Researcher: The target is the bacterial Nuclear protein SET, or possibly one domain of it: MLVVRDTDSKGRGVFAQKDFAKGEVIEKACVIVIPKKQVKLIVQTVLFNYYFNWHGESGAIALGLTSLFNHSYHPNALYVKNFAKRVIEVIAYQDIDAGEEITVNYNGRVDDVSPVWFDVV

The starting nanobody, numbered sequentially along its chain, is: QVQLVESGGGLVQAGGSLRLSCAASGIFFTFPINAWYRQDPGKQRALVARILFDDTITYDDSVKGRFTISRDNAKNTVHLQMNSLKPEDTAVYYCNAARSRLGDSYWGQGTQVTVSS

The predicted pose of the binder on its target:
Amino acid sequence: MLVVRDTDSKGRGVFAQKDFAKGEVIEKACVIVIPKKQVKLIVQTVLFNYYFNWHGESGAIALGLTSLFNHSYHPNALYVKNFAKRVIEVIAYQDIDAGEEITVNYNGRVDDVSPVWFDVV
Amino acid sequence: QVQLVESGGGLVQAGGSLRLSCAASGIFFTFPINAWYRQDPGKQRALVARILFDDTITYDDSVKGRFTISRDNAKNTVHLQMNSLKPEDTAVYYCNAARSRLGDSYWGQGTQVTVSS
């Protein structure tokens, strides 16, 4: 249902292989919770670019494709965290056609226009 | 609850200096991403300077050579040394901190910097 492709900007993106209706769950990713004492270790690795904030001062690594969605200030999807079940759901924020890139707002809210602190691509 | 508190703003004549400070409380580890932003009336907040856990620093082109970002991990503080100030540096300056690339960031309430001719 999803495919990872290189984009023209040389970064990877996640693309829909089917239509998704608004409100449809695109992916339900289990997470590996990173205890707070270990967060300082992973921020010194490539995982700094892929981990999520989690409950308290802990972090999480999402399994599957959930960490690979690109940022957009005009996203077509959003993340929903379930701390008790240790999952992140990627949910269509609007209808998504097959072949479209799926994007999320890295600030966590679809309408958050706060600057992202990274200057990737 | 995490709180960021800015200090050191104020009124200064052109050519002068100010040192902004940002103290973080309510957290047990040092933020790996720290930054200063400015906001002009009617505009979105714009990056002024950012420092990462590995001391990688980014400056806006307009402040390079005049401003210096630094941090003191022992005190959990971040500073912006502002030298050779110009009237166009007048803005509200916000301290910003984040734990990761993906997720919430924290903002201070802002401190006014005013540079007179």

Modeller: All structures and effects on binding here are computed, and none has been measured.

Researcher: The first trial changes the binder's phenylalanine 28 to methionine, in CDR1. What happens?

Modeller: The calculation has no real preference, so the starting design remains the baseline. Phe28 rests against the target's Glu57, whereas methionine only grazes that residue and Lys36. The ring's contact seems to contribute little.

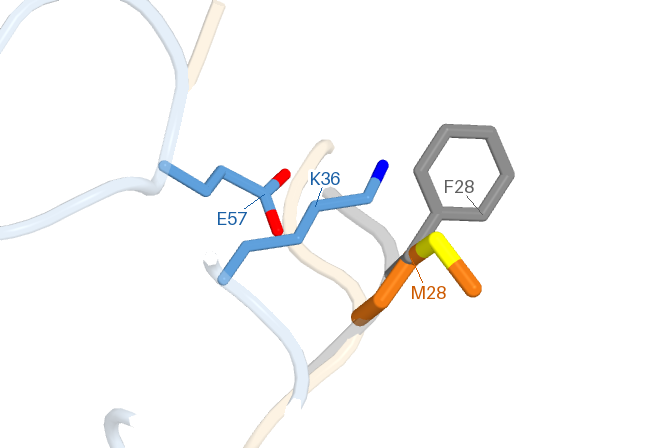
Phenylalanine 28 to methionine beside target Lys36 and Glu57, with the old side chain gray, the new one orange and target residues blue. In every panel, a dashed line is a polar contact in that particular model; the text goes by what most predictions agree on, which may be fewer bonds.

Researcher: What about aspartate 104 to tyrosine, in CDR3?

Modeller: Predicted binding is about the same, and the baseline stays. Asp104 only brushes the target's Asn53, and tyrosine finds no lasting partner. The pose shifts: binder Arg50 and Arg101 pick up contacts while Phe29 and Phe53 lose some, perhaps an even trade.

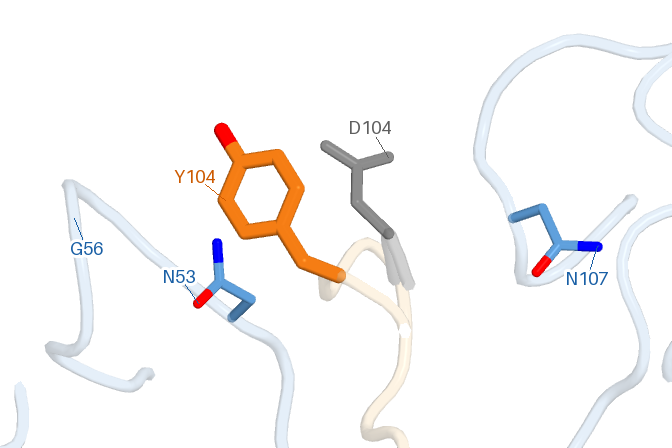
Aspartate 104 to tyrosine, with target Asn53, Gly56 and Asn107.

Researcher: And phenylalanine 28 to isoleucine?

Modeller: This is computed to be roughly neutral and is not kept. Like methionine, isoleucine gives up the packing on target Glu57 for a glancing contact with Glu57 and Lys36. Binder Phe53 also slips off target Val43. Position 28 appears tolerant, at least of hydrophobic side chains.

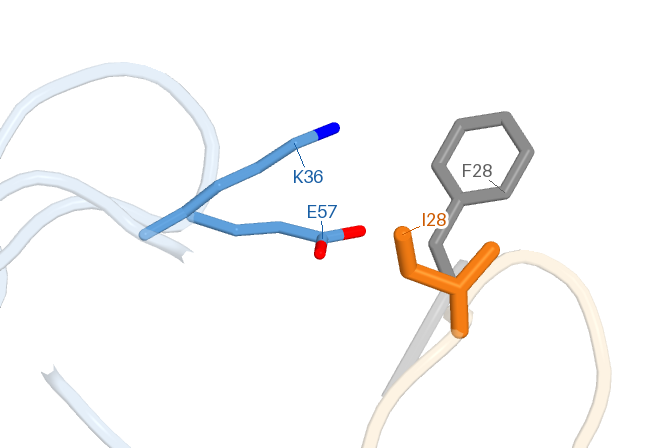
Phenylalanine 28 to isoleucine, with target Lys36 and Glu57.

Researcher: Also in CDR1, how does isoleucine 33 to threonine fare?

Modeller: It is predicted to weaken binding. Ile33 lies against the target's Phe48 and Trp117, and with threonine the binder cannot be placed reliably. A likely reason is that a hydroxyl between these aromatic rings gives up water without finding a good hydrogen bond partner.

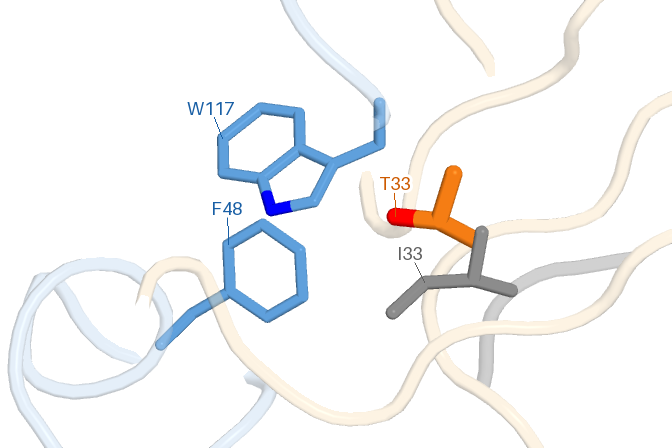
Isoleucine 33 to threonine, with target Phe48 and Trp117.

Researcher: In CDR2, what does phenylalanine 53 to glutamate do?

Modeller: The calculation disfavors it. Phe53 covers Val43, Gln44 and Phe48, a largely nonpolar helical patch of the target. The glutamate variant has no dependable pose, so I can only infer that a carboxylate is a poor replacement for the ring on that surface.

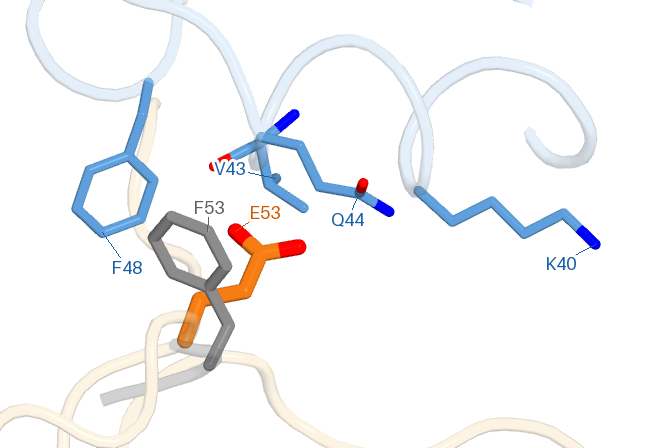
Phenylalanine 53 to glutamate, laid onto the baseline's pose, with target Lys40, Val43, Gln44 and Phe48.

Researcher: What comes of proline 32 to arginine, in CDR1?

Modeller: A predicted loss. Pro32 nestles against Val43 and Phe48 on the same target patch, and with arginine the binder's position becomes uncertain. The long, charged side chain may fit badly there, or the loop may miss proline's rigidity. This trial cannot separate the two.

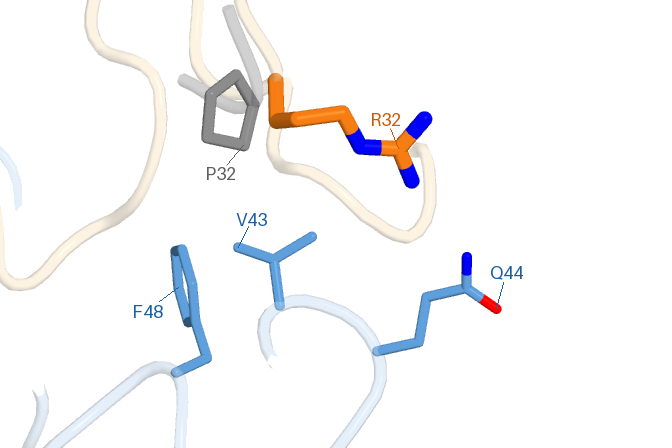
Proline 32 to arginine, laid onto the baseline's pose, with target Val43, Gln44 and Phe48.

Researcher: Suppose the mutation is arginine 101 to glutamate, in CDR3.

Modeller: That is computed to be unfavorable. Arg101 lies against the target's Asn49, Tyr106, Trp117 and Phe118, while glutamate yields no trustworthy pose. Aromatic faces generally welcome arginine's long chain and flat, positive tip, and a shorter, negative side chain probably cannot substitute.

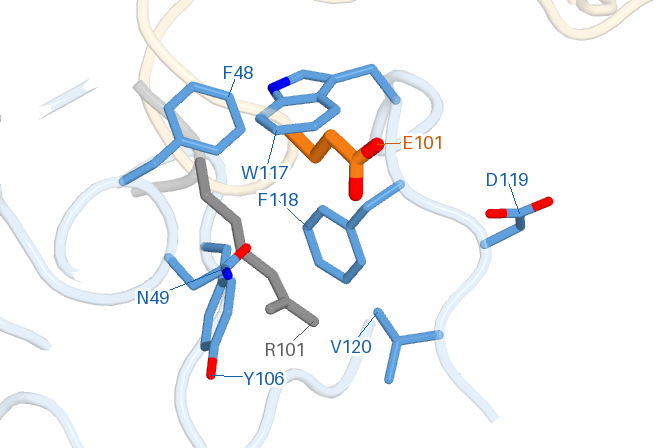
Arginine 101 to glutamate, laid onto the baseline's pose, with target residues including Asn49, Tyr106, Trp117 and Phe118.

Researcher: Next door, what about leucine 102 to tyrosine?

Modeller: It is predicted to strengthen binding greatly, and this design becomes the baseline. Leu102 packs against the target's Tyr50, Phe52 and Tyr106. Tyrosine keeps those contacts, extends to Ser67 and Tyr79, and hydrogen bonds to Tyr106 and the Ser67 backbone. Its own backbone pairs with that of target Asn53, and the backbone of binder Gly103 gains a bond to target Tyr79. The ring seems to fill this aromatic pocket better, with a hydroxyl to engage its polar groups.

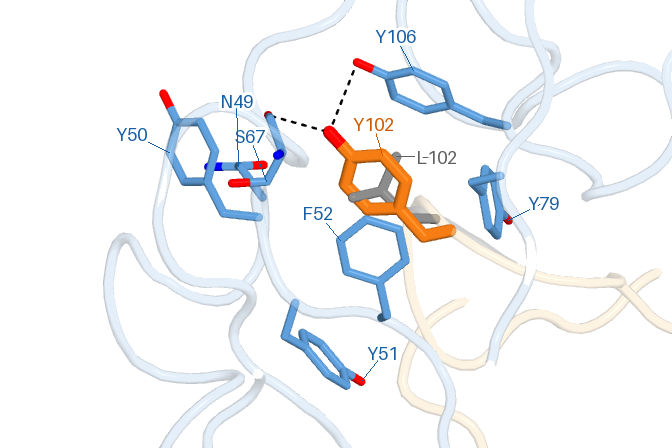
Leucine 102 to tyrosine, with target residues including Tyr50, Phe52, Ser67, Tyr79 and Tyr106.

Researcher: With Tyr102 in place, how does arginine 99 to glycine do in the same loop?

Modeller: The calculation strongly disfavors it. Arg99 lies along the target's Asn53 and Glu57 and hydrogen bonds to the backbone of Gly56, Glu57 and Ser58. Glycine retains only the bond from its own backbone to target Tyr51, and binder Tyr102 loses its packing on Tyr79. The arginine plausibly fastens CDR3 in place, and glycine may also make the loop floppier.

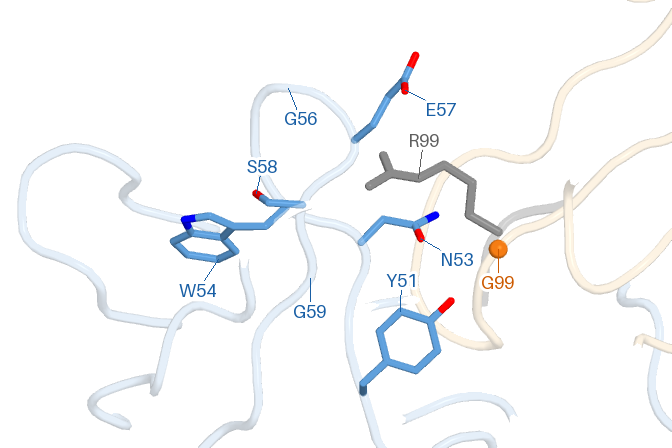
Arginine 99 to glycine, with target residues including Tyr51, Asn53, Gly56, Glu57 and Ser58.

Researcher: And arginine 101 to valine?

Modeller: The predicted loss is large. In this baseline Arg101 hydrogen bonds to target Asn49 as well as lying against Tyr106, Trp117 and Phe118. With valine, no convincing pose emerges. Since an acidic and a small hydrophobic replacement both lose, the site probably needs arginine's reach together with its hydrogen bonding tip.

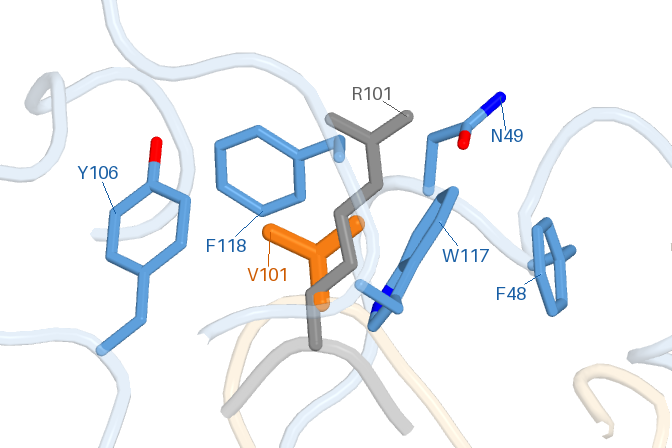
Arginine 101 to valine, with target Phe48, Asn49, Tyr106, Trp117 and Phe118.

Researcher: What does tyrosine 102 to asparagine give?

Modeller: It is predicted to destabilize the complex severely. Tyr102 sits among the target's Tyr50, Phe52, Tyr79 and Tyr106 and bonds to the Ser67 backbone, whereas the asparagine variant cannot be positioned with confidence. Asparagine can form hydrogen bonds, but it presumably lacks the length and nonpolar surface this pocket rewards.

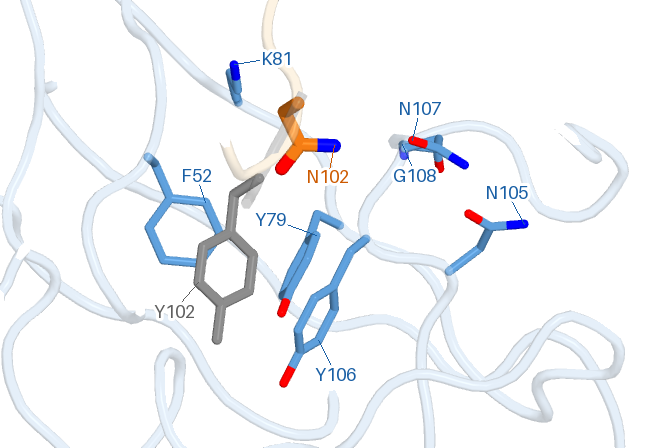
Tyrosine 102 to asparagine, with target residues including Phe52, Tyr79 and Tyr106.

Researcher: Returning to CDR2, how about phenylalanine 53 to leucine?

Modeller: This mutation is computed to be unfavorable. Leucine still touches the target's Val43 but no longer reaches Gln44 or Phe48. Taken with the glutamate result, that suggests hydrophobicity alone is not enough, and that the broad ring is needed to span the patch.

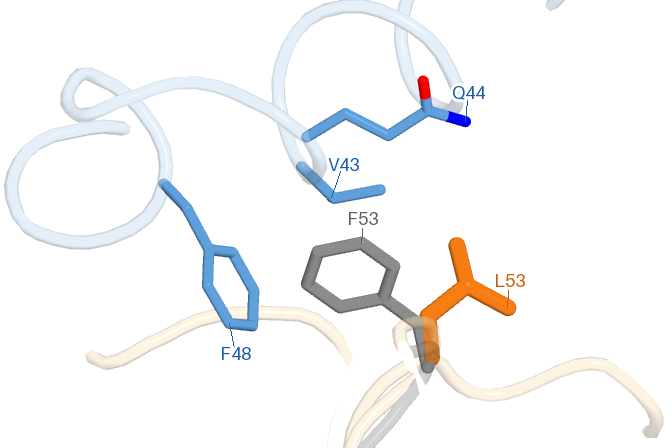
Phenylalanine 53 to leucine, with target Val43, Gln44 and Phe48.

Researcher: What is the effect of serine 100 to proline, in CDR3?

Modeller: Binding is predicted to weaken sharply. Ser100 packs on target Tyr51 and hydrogen bonds to the Tyr51 backbone, to Asn53 and, through its own backbone, to Trp117. Proline leaves the pose unresolved. It has neither a hydroxyl nor a backbone NH and it restricts the loop's shape, any of which could disrupt this network.

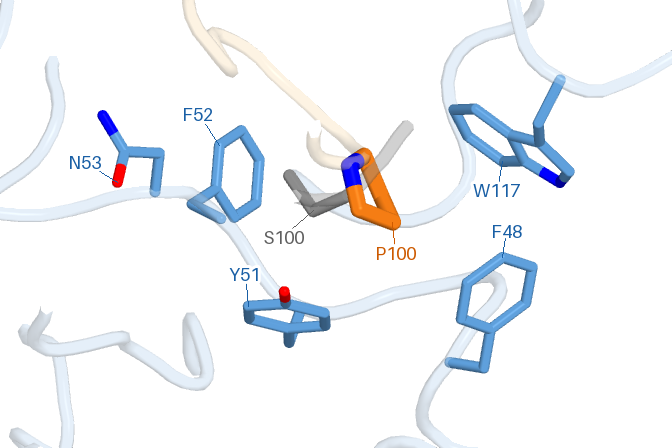
Serine 100 to proline, with target Phe48, Tyr51, Phe52, Asn53 and Trp117.

Researcher: And arginine 50 to glutamine, in CDR2?

Modeller: That is heavily disfavored by the calculation. Arg50 leans on the target's Trp117 and hydrogen bonds to its backbone, and the glutamine variant settles into no reliable pose. Glutamine can donate hydrogen bonds too, but it is shorter and uncharged, so it may be unable to hold both ring and backbone.

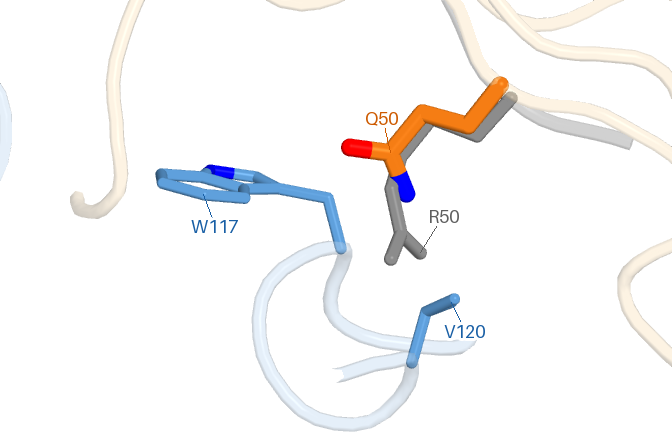
Arginine 50 to glutamine, with target Trp117 and Val120.

Researcher: Back in CDR1, what happens with isoleucine 33 to valine?

Modeller: It is predicted to stabilize the complex, so Val33 joins Tyr102 in the baseline. Valine keeps isoleucine's contacts with target Phe48 and Trp117, and binder Ala98 now meets Trp117 as well. The smaller side chain may let the surfaces settle closer. Threonine has nearly valine's shape, which points to polarity as the cause of its predicted loss, although that trial uses an earlier baseline.

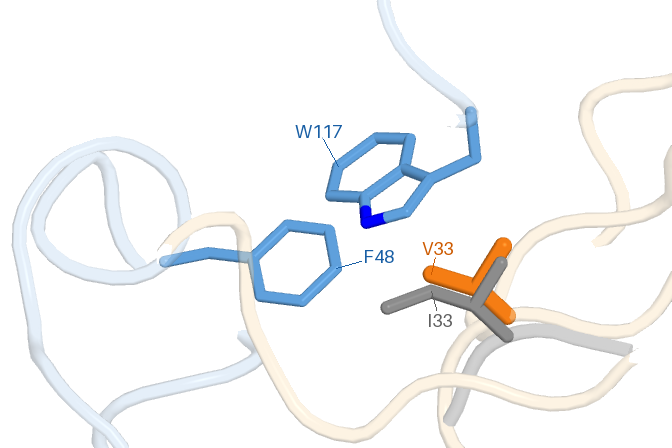
Isoleucine 33 to valine, with target Phe48 and Trp117.

Researcher: How does glycine 103 to aspartate fare, in CDR3?

Modeller: The calculation favors it, and it is carried into the baseline. Gly103 offers only backbone hydrogen bonds, to the target's Tyr79 and Tyr106. Aspartate preserves them and adds a salt bridge to Lys81 and hydrogen bonds to Asn53 and Tyr79, all on target strands. Nearby, binder Ser100 and Tyr102 lose their bonds to the Asn53 backbone, though Tyr102 gains one to its side chain, and Tyr102 stops packing on Ser67. The carboxylate's new partners apparently outweigh those losses.

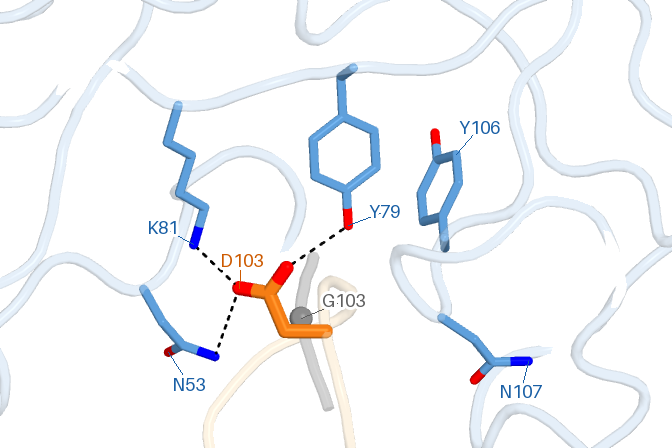
Glycine 103 to aspartate, with target Asn53, Tyr79, Lys81, Tyr106 and Asn107.

Researcher: What about arginine 50 to proline?

Modeller: This brings a large predicted loss, and the baseline is unchanged. Arg50 packs on target Trp117 and bonds to its backbone, while proline gives no credible pose. As with glutamine, the missing reach and charge are a plausible cause, and proline may also distort the binder's backbone.

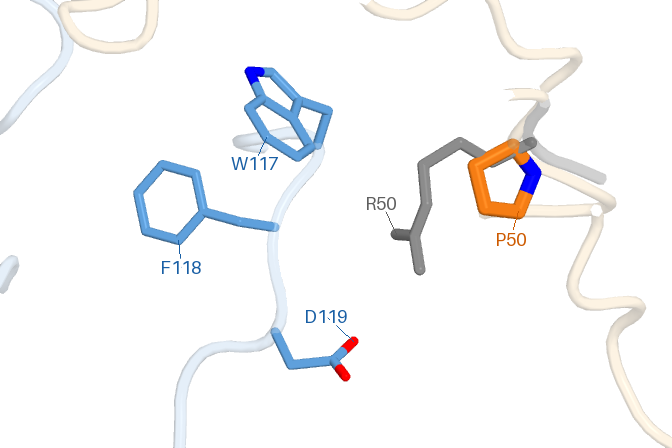
Arginine 50 to proline, laid onto the baseline's pose, with target Trp117, Phe118 and Asp119.

Researcher: Which design comes out best overall?

Modeller: The one carrying leucine 102 to tyrosine, isoleucine 33 to valine and glycine 103 to aspartate. It is predicted to bind far more strongly than the starting design, although confidence in its modelled interface is only moderate.

Its sequence is: QVQLVESGGGLVQAGGSLRLSCAASGIFFTFPVNAWYRQDPGKQRALVARILFDDTITYDDSVKGRFTISRDNAKNTVHLQMNSLKPEDTAVYYCNAARSRYDDSYWGQGTQVTVSS

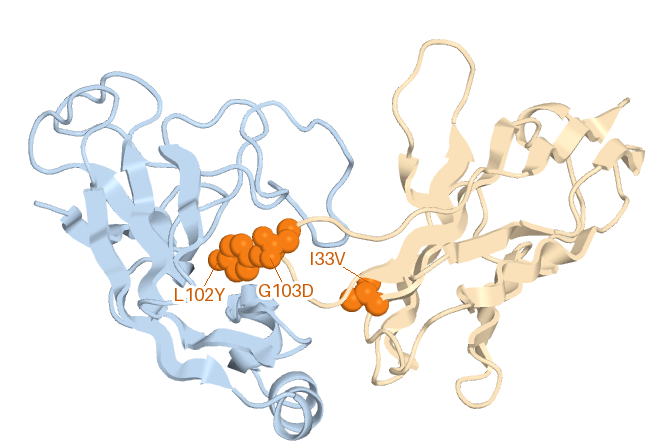
The whole final complex, with the target pale blue, the binder pale orange and the side chains that differ from the start as orange spheres.

Researcher: So what does this target want from a binder?

Modeller: The predictions favor an interface centered on CDR3 positions 99 to 103. They prefer arginine at 99 along the target's Glu57 loop, serine at 100 bonding to Asn53, and arginine at 101 against Asn49 and the aromatics around it. Position 102 does best with tyrosine, which both fills an aromatic pocket and hydrogen bonds within it, and 103 with aspartate facing the target's Lys81.

Around the target's Val43, Phe48 and Trp117, the predictions favor well-fitted nonpolar side chains: proline at binder position 32, a compact valine at 33 and phenylalanine's full ring at 53, with arginine at 50 holding Trp117. Binder Leu52 also touches Trp117, and framework Tyr37, Arg45 and Trp107 meet target Pro115, but their importance is untested. Positions 28 and 104 are indifferent to the mutations tried, although in the final design Asp104 forms a salt bridge with target Arg109 and lies near the like-charged Asp112.

The calculation argues against polar or charged side chains on the nonpolar patch, shorter replacements for the arginines at 50, 99 and 101, smaller residues at 53 or 102, and proline at 50 or 100.